# Mutating an antibody Fv against the NRP-A DCD domain

The target is the DCD domain of the soybean (Glycine max) protein NRP-A.

Target (residues cited without a prefix): ETIGGYIFVCNNDTMAENLQRQLFGLPPRYRDSVRTITPGLPIFLYNYSTHQLHGIFEAASFGGSNIDPTAWEDKKCPGESRFPAQVQVITRKVCEPLEEDSFRPILHHYDGPKFRLELSVPEALSLLDIFAN

Starting Fv (heavy chain H:, light chain L:, each numbered sequentially): VH: QVQLVQSGAEVKKPGASVKVSCKGSGYTFSYYDLHWVRQAPGQRLEWIGEIRIDFGIKKYNQKFKGRVTLTVDISASTAYMELSSLRSEDTAVYYCARDLDTDESNNMLIWGQGTLVTVSS VL: DVVMTQSPLSLPVTPGEPASISCRSSQSRVSSRGSKYLNWYLQKPGQSPQLLIYGLSKRLSGVPDRFSGSGSGTDFTLKISRVEAEDVGVYYCMQATKYTNTFGQGTKVEIK

A model of the two together, with the target as the first chain:
């Protein structure tokens, strides 16, 4: 089973930390899905404060749990990240961010307006095409 | 059984604040998004906002922006909705509602029993 | 931004007869797929709302097949092929978008 890419999430308060650490993270329910990430996979960062998709990144590691357990550490539970489903990233290409209306039609939506973070190969390729334009 | 149990009825004066609690049981509380919805007497349902618990993402209906605060205590499996600067038109039954599944949906499946908040001078 | 308009607002029905409830959306410029994320809820007297239909036409497990949802563009319909006494209450449509969730005014279905 091969995924085509993955979207990680941040907000205006956390975006700089994601980029400085070169580490993206998601909540615990994404652990199994994130573990399917392999080095070189296209990675994107969605900022829910601006509704913009940032890219292009790529995985610099396998996806895993608590790669850096101090990242976003829960002070009530030392050694545990609030966002333990993690991957190390590097920037593949600095692109203009995409506005949500331009990329949303490409993505899979279950039974509501929110979109799936795990990308199929066709979905990832379509996003890469949009960023190139 | 999956349940949402809300705090009891409240009577408040104009200008006060109210904090309604919503305790979830029978499921992993942080995995599902939670909504707040109200219904004034004889009126339609009105969406107040949502919290995506494990992300910490909050969205508010602009009508309530600045007066509503949504919070959670994950260890207690309890969400809270605080409404400040109460007016008589805020008299309503307030509901919490959980999404159908963990798939990024807005299909409010599990509803609390409702909390009557009465604002009177 | 989205306004949901239901008609009729009151629908007296004879048991065994069909019923039809319309819901119309005032489209939002920022919505890309919002028109398909339409839900129907039933609020029986004295109860919390309950989900009947989600994703335009998908019946929740346990909802009788006499209920069906349909629509396109900005116009949506809930049909009950044969109304039963237990179907009385207020029916609400709701359109979900990435920004907001908006309910219609409600349609009160009652046995005449």

All structures and binding effects described here are computed predictions, not measurements.

## Round 1: H:F55P, L:V30H, L:Y54R, L:Y99H

H:F55 rests against V9, L26, P27 and Y30, L:Y54 against D111, and L:Y99 against H51; L:V30 has no stable contact. Engineered into the starting design, these mutations are predicted to loosen binding greatly.

No reliable pose emerges. Proline plausibly abandons a hydrophobic patch and distorts CDR-H2, but any of the four may contribute. The start remains the incumbent, the best design so far.

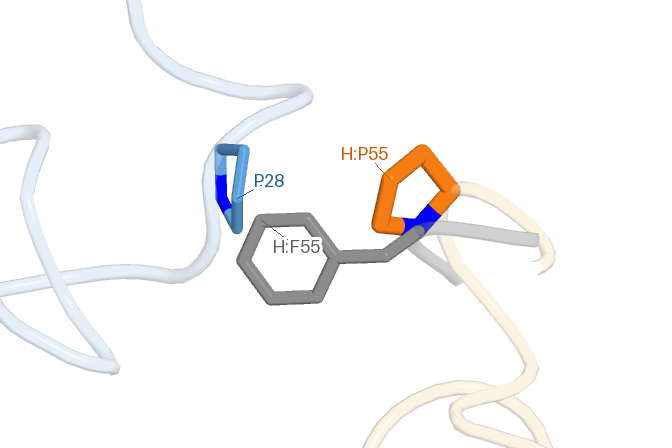
H:F55P near P28, with the old binder overlaid on the new pose (old side chain gray, new orange, target blue). These views use one predicted model apiece and draw its polar contacts as dashes; the discussion ignores those that don't recur across predictions.

## Round 2: H:F55M, H:E104S, L:R33Y, L:Y37F

H:F55 covers its patch, H:E104 touches Y110, and L:R33 and L:Y37 hydrogen-bond to the backbones of L107 and G112, respectively. The mutations likely make the binder neither tighter nor looser.

Methionine keeps the patch except L26, H:S104 makes a backbone hydrogen bond to K114, and L:Y33 bonds to R104. These gains may offset losing the G112 bond and the H:E50 salt bridge to K114. The incumbent stays.

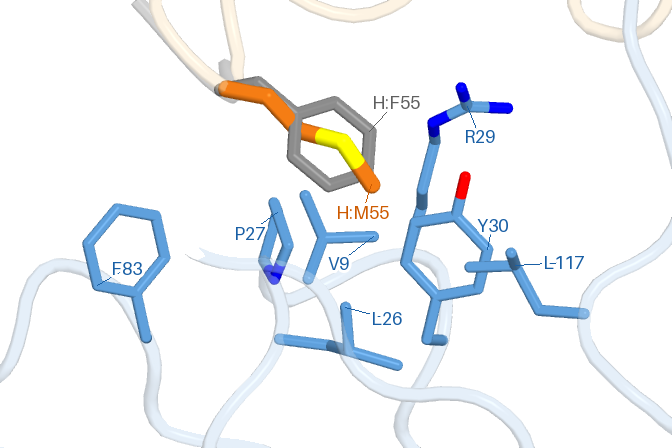
H:F55M among V9, L26, P27 and Y30.

## Round 3: H:E104D, L:V30L

H:E104 lies against Y110, while L:V30 lacks a target partner. The variant's predicted affinity stays about level with the incumbent's.

The shorter acid pairs with R29 and touches K114, apparently an even trade, and leucine finds no lasting contact. Neither is kept.

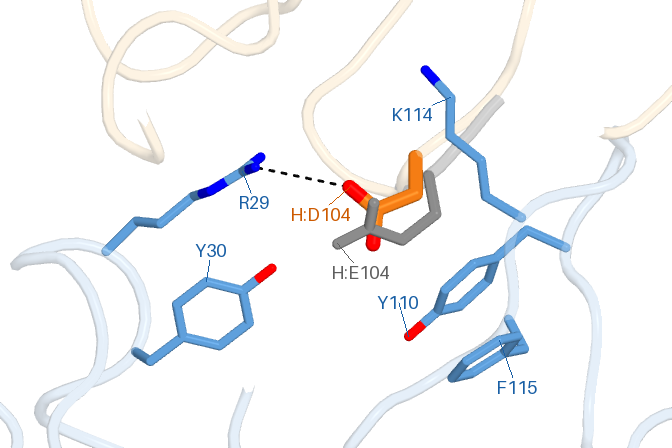
H:E104D with R29, Y110 and K114.

## Round 4: H:L109D, L:K98R

In CDR-L3, L:K98 pairs with E100 and lies along R104; H:L109, in CDR-H3, makes no consistent contact. With both mutations introduced, modelled affinity rises sharply, giving a new incumbent.

Arginine's broad guanidinium group bridges both E100 and D101, which may outweigh its closeness to the positive R104. H:D109 stays off the target, while H:D33 gains a salt bridge to R29. Arginine offers the clearer explanation, but neither mutation is tested alone.

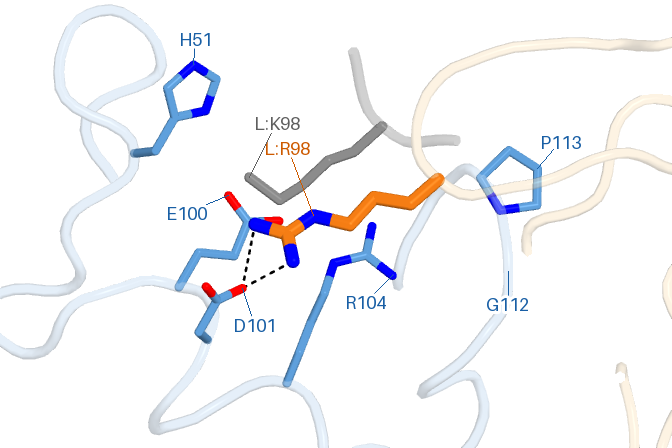
L:K98R with E100, D101 and R104.

## Round 5: H:Y31D, H:R52S, H:D54M, H:N106Y

H:Y31 contacts P28 and R29, H:D54 pairs with R29, H:R52 lies against K114, and H:N106 hydrogen-bonds to it. If the binder takes on these mutations, its engagement will likely be severely impaired.

The pose is too uncertain to read. Disturbing the partners of R29 and K114 together is a plausible cause, and the set is dropped.

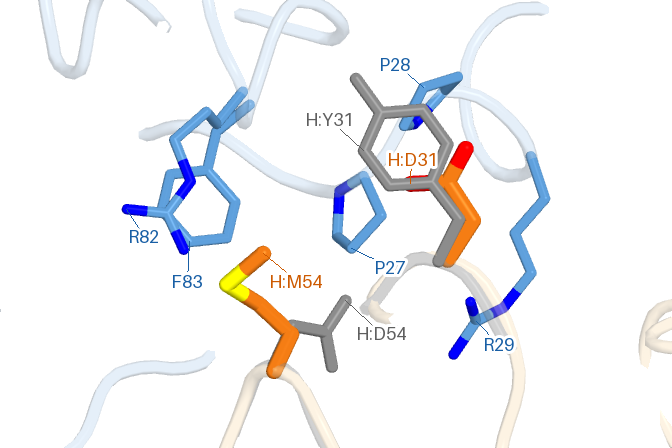
H:Y31D and H:D54M near P27, P28 and R29, with the old binder overlaid on the new pose.

## Round 6: H:D101N, L:Y37F

H:D101 forms salt bridges with R29 and K114; L:Y37 hydrogen-bonds to H109 and covers D111 through P113. Engineered into the incumbent, the pair is predicted to preserve binding.

Neutral asparagine only grazes R29 and K114, while phenylalanine retains G112 and P113. Neighboring acids may make the lost charge dispensable. The incumbent stands.

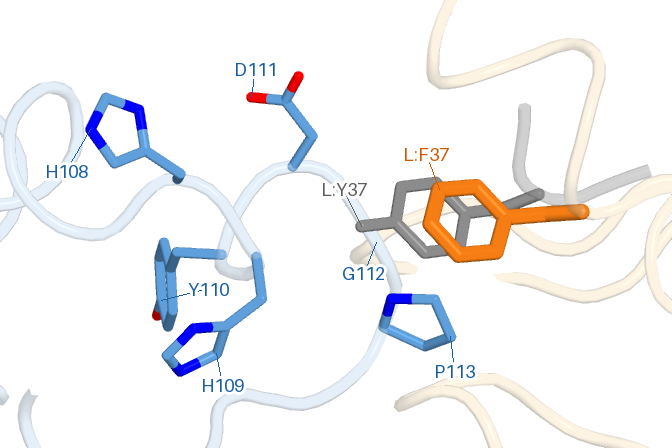
L:Y37F beside target residues H108 through P113.

## Round 7: H:E50Y, H:I57L

In CDR-H2, H:E50 pairs with K114 and H:I57 touches Y48. The mutations likely make a looser binder and are discarded.

Leucine still meets Y48, but tyrosine merely brushes P113 and K114, so the missing salt bridge is the likelier cause.

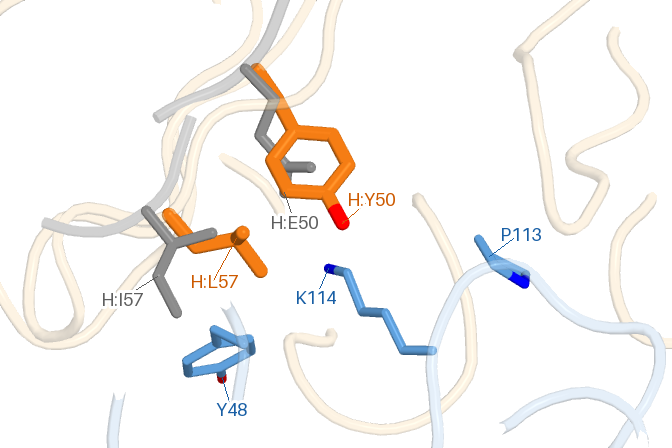
H:E50Y and H:I57L with Y48, P113 and K114.

## Round 8: H:E104D, H:S105G

H:E104 now contacts H109, F115 and R116 and bonds backbone to backbone with K114; H:S105 skims P113 and K114. The variant's predicted affinity sinks far below the incumbent's.

Aspartate holds no stable contact, and the H:D33–R29 and H:E50–K114 salt bridges disappear. Since H:E104D is tolerated in round 3, length alone is an incomplete explanation: glycine's flexibility or the changed background may matter.

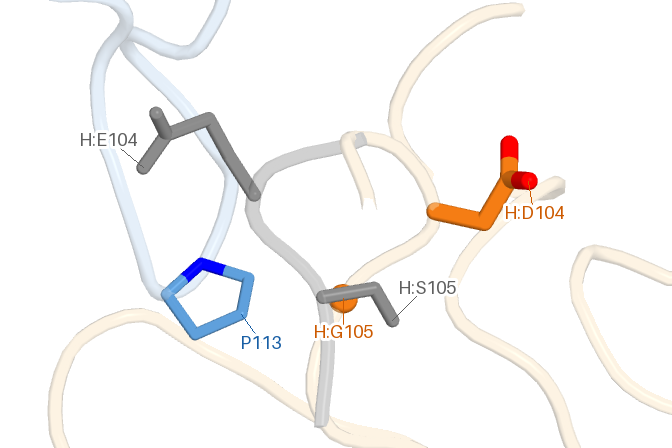
H:E104D and H:S105G near P113, with the old binder overlaid on the new pose.

## Round 9: H:F55M, H:E104S, L:R33Y, L:Y37F

Round 2's mutations return. H:F55 and H:E104 sit as last described, while L:R33 bonds to H108 and L:Y37 to H109. With the set introduced, computed affinity falls.

Methionine again misses L26, serine touches only K114, and the light-chain rings lie along the H108–P113 loop. L:R98 also loses E100. This incumbent may simply have more to lose, and it is retained.

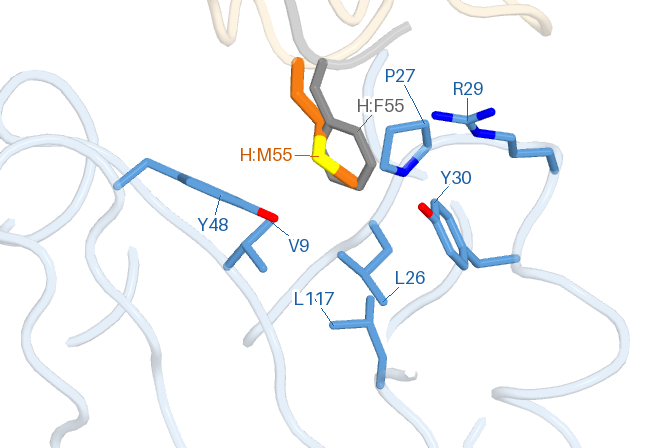
H:F55M with V9, L26, P27, Y30 and Y48.

## Round 10: H:D33W, H:S105W, H:N106M, L:S31L

H:D33 bridges R29 and K114, H:S105 skims K114, H:N106 hydrogen-bonds to it, and L:S31 bonds to D111. If the binder takes on these mutations, its engagement will likely be impaired.

Both tryptophans reach K114, methionine keeps P113, and leucine grazes D111. Hydrophobic bulk seems a poor substitute for charge pairing, which H:E50 also loses. None carries forward.

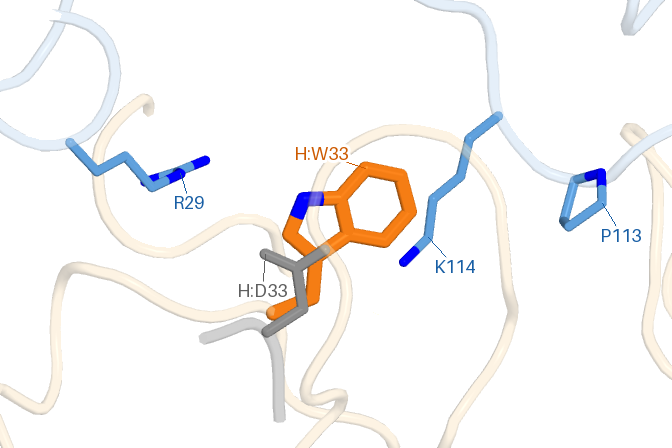
H:D33W with R29, P113 and K114.

## Round 11: H:D101N, L:V30L, L:G34A, L:Y37F

H:D101 pairs with R29 and K114, L:Y37 bonds to H109, and L:V30 and L:G34 lack steady partners. Engineered into the incumbent, these mutations are predicted to tighten binding, and all are kept.

H:N101 makes only glancing contact, L:F37 covers H109, G112 and P113, and L:L30 and L:A34 brush D111. Comparison with round 6 points to the two added CDR-L1 mutations, which perhaps help shape the loop.

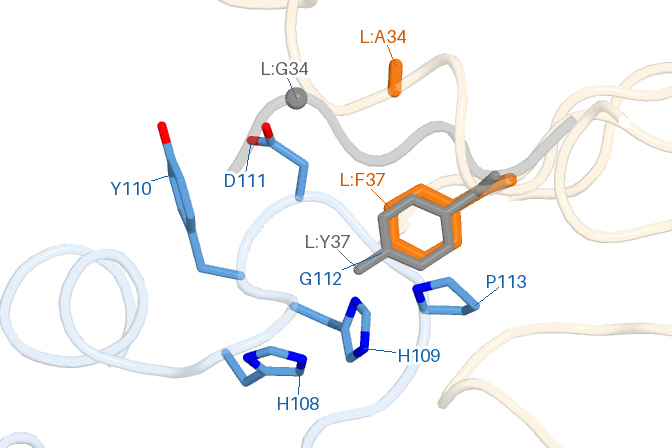
L:Y37F and L:G34A beside target residues H108 through P113.

## Round 12: L:R33N, L:L56G

L:R33 now leans on Y110, and L:L56, in CDR-L2, has no regular partner. The mutations likely leave binding about as tight as before.

Asparagine scarcely reaches H109. H:E104 loses H109 but pairs with R116, possibly compensating. The incumbent stays.

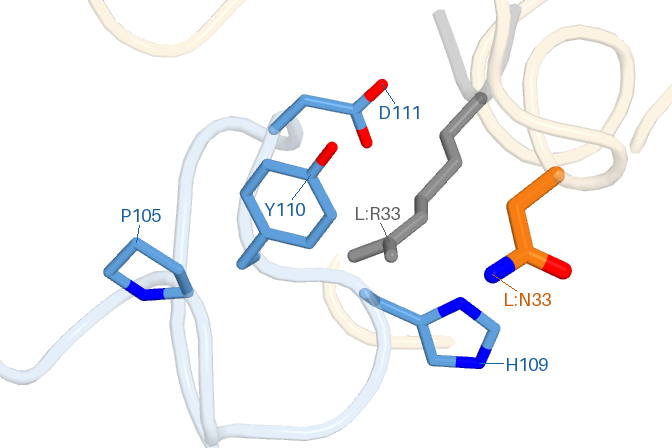
L:R33N near P105, H109, Y110 and D111.

## Round 13: H:T102E, H:M108L

Neither CDR-H3 residue consistently touches the target. The variant's predicted affinity stays roughly level with the incumbent's.

The replacements also lack stable contacts, and new salt bridges elsewhere, including H:E104 with R116, bring no evident benefit. The pair is not adopted.

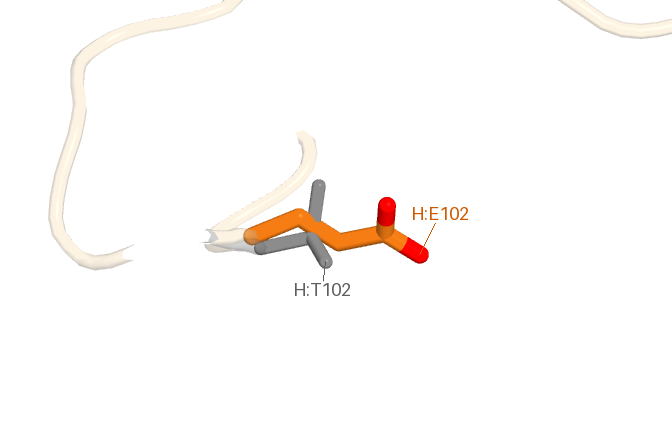
H:T102E, with no target residue close enough to draw.

## Round 14: H:T102E, L:L56G

Neither H:T102 nor L:L56 holds a target contact. With both mutations introduced, modelled affinity rises slightly, and both are kept.

Neither new residue engages the target, so contacts do not explain this small gain.

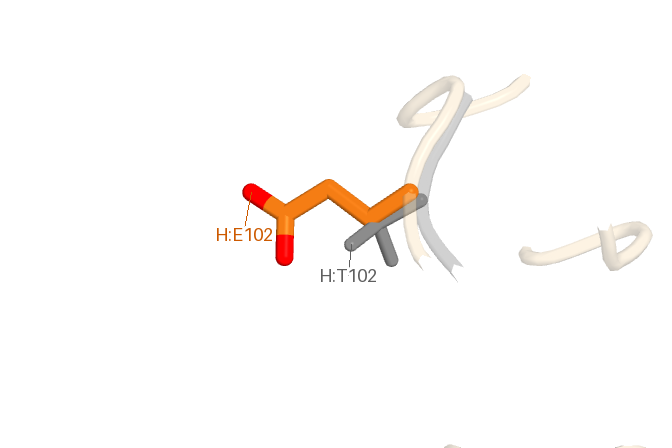
H:T102E, with no target residue in drawing range.

## The resulting design

The round 14 variant ranks best overall and is predicted to bind far better than the start. It carries H:D101N, H:T102E, H:L109D, L:V30L, L:G34A, L:Y37F, L:L56G and L:K98R.

Final Fv: VH: QVQLVQSGAEVKKPGASVKVSCKGSGYTFSYYDLHWVRQAPGQRLEWIGEIRIDFGIKKYNQKFKGRVTLTVDISASTAYMELSSLRSEDTAVYYCARDLNEDESNNMDIWGQGTLVTVSS VL: DVVMTQSPLSLPVTPGEPASISCRSSQSRLSSRASKFLNWYLQKPGQSPQLLIYGGSKRLSGVPDRFSGSGSGTDFTLKISRVEAEDVGVYYCMQATRYTNTFGQGTKVEIK

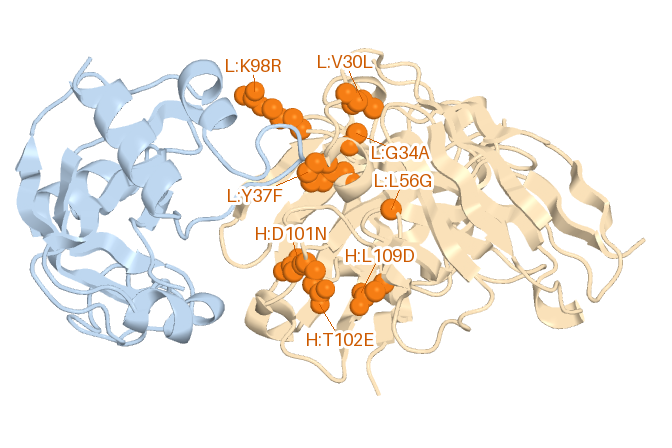
The final complex, with the target pale blue, the binder pale orange and changed side chains as orange spheres.

## What this target wants

The predictions favor acids around R29 and K114, supplied by H:D33, H:E50, H:D54 and H:D99 and supported by H:Y31 and H:N106. They favor phenylalanine at H:55 over the V9, L26, P27 and Y30 patch, and glutamate at H:104 along H109 and K114 through R116. On the light chain, they favor arginine at L:98 facing E100 and D101, and an aromatic ring at L:37 over G112 and P113, with no need for a hydroxyl.

The charge at H:101 appears expendable, but variants replacing the acids at H:33, H:50 or H:54 with bulky neutral residues rank lower. So do those carrying proline at H:55 or H:E104D with H:S105G. Because every variant combines mutations, these warnings apply most firmly to the combinations tried.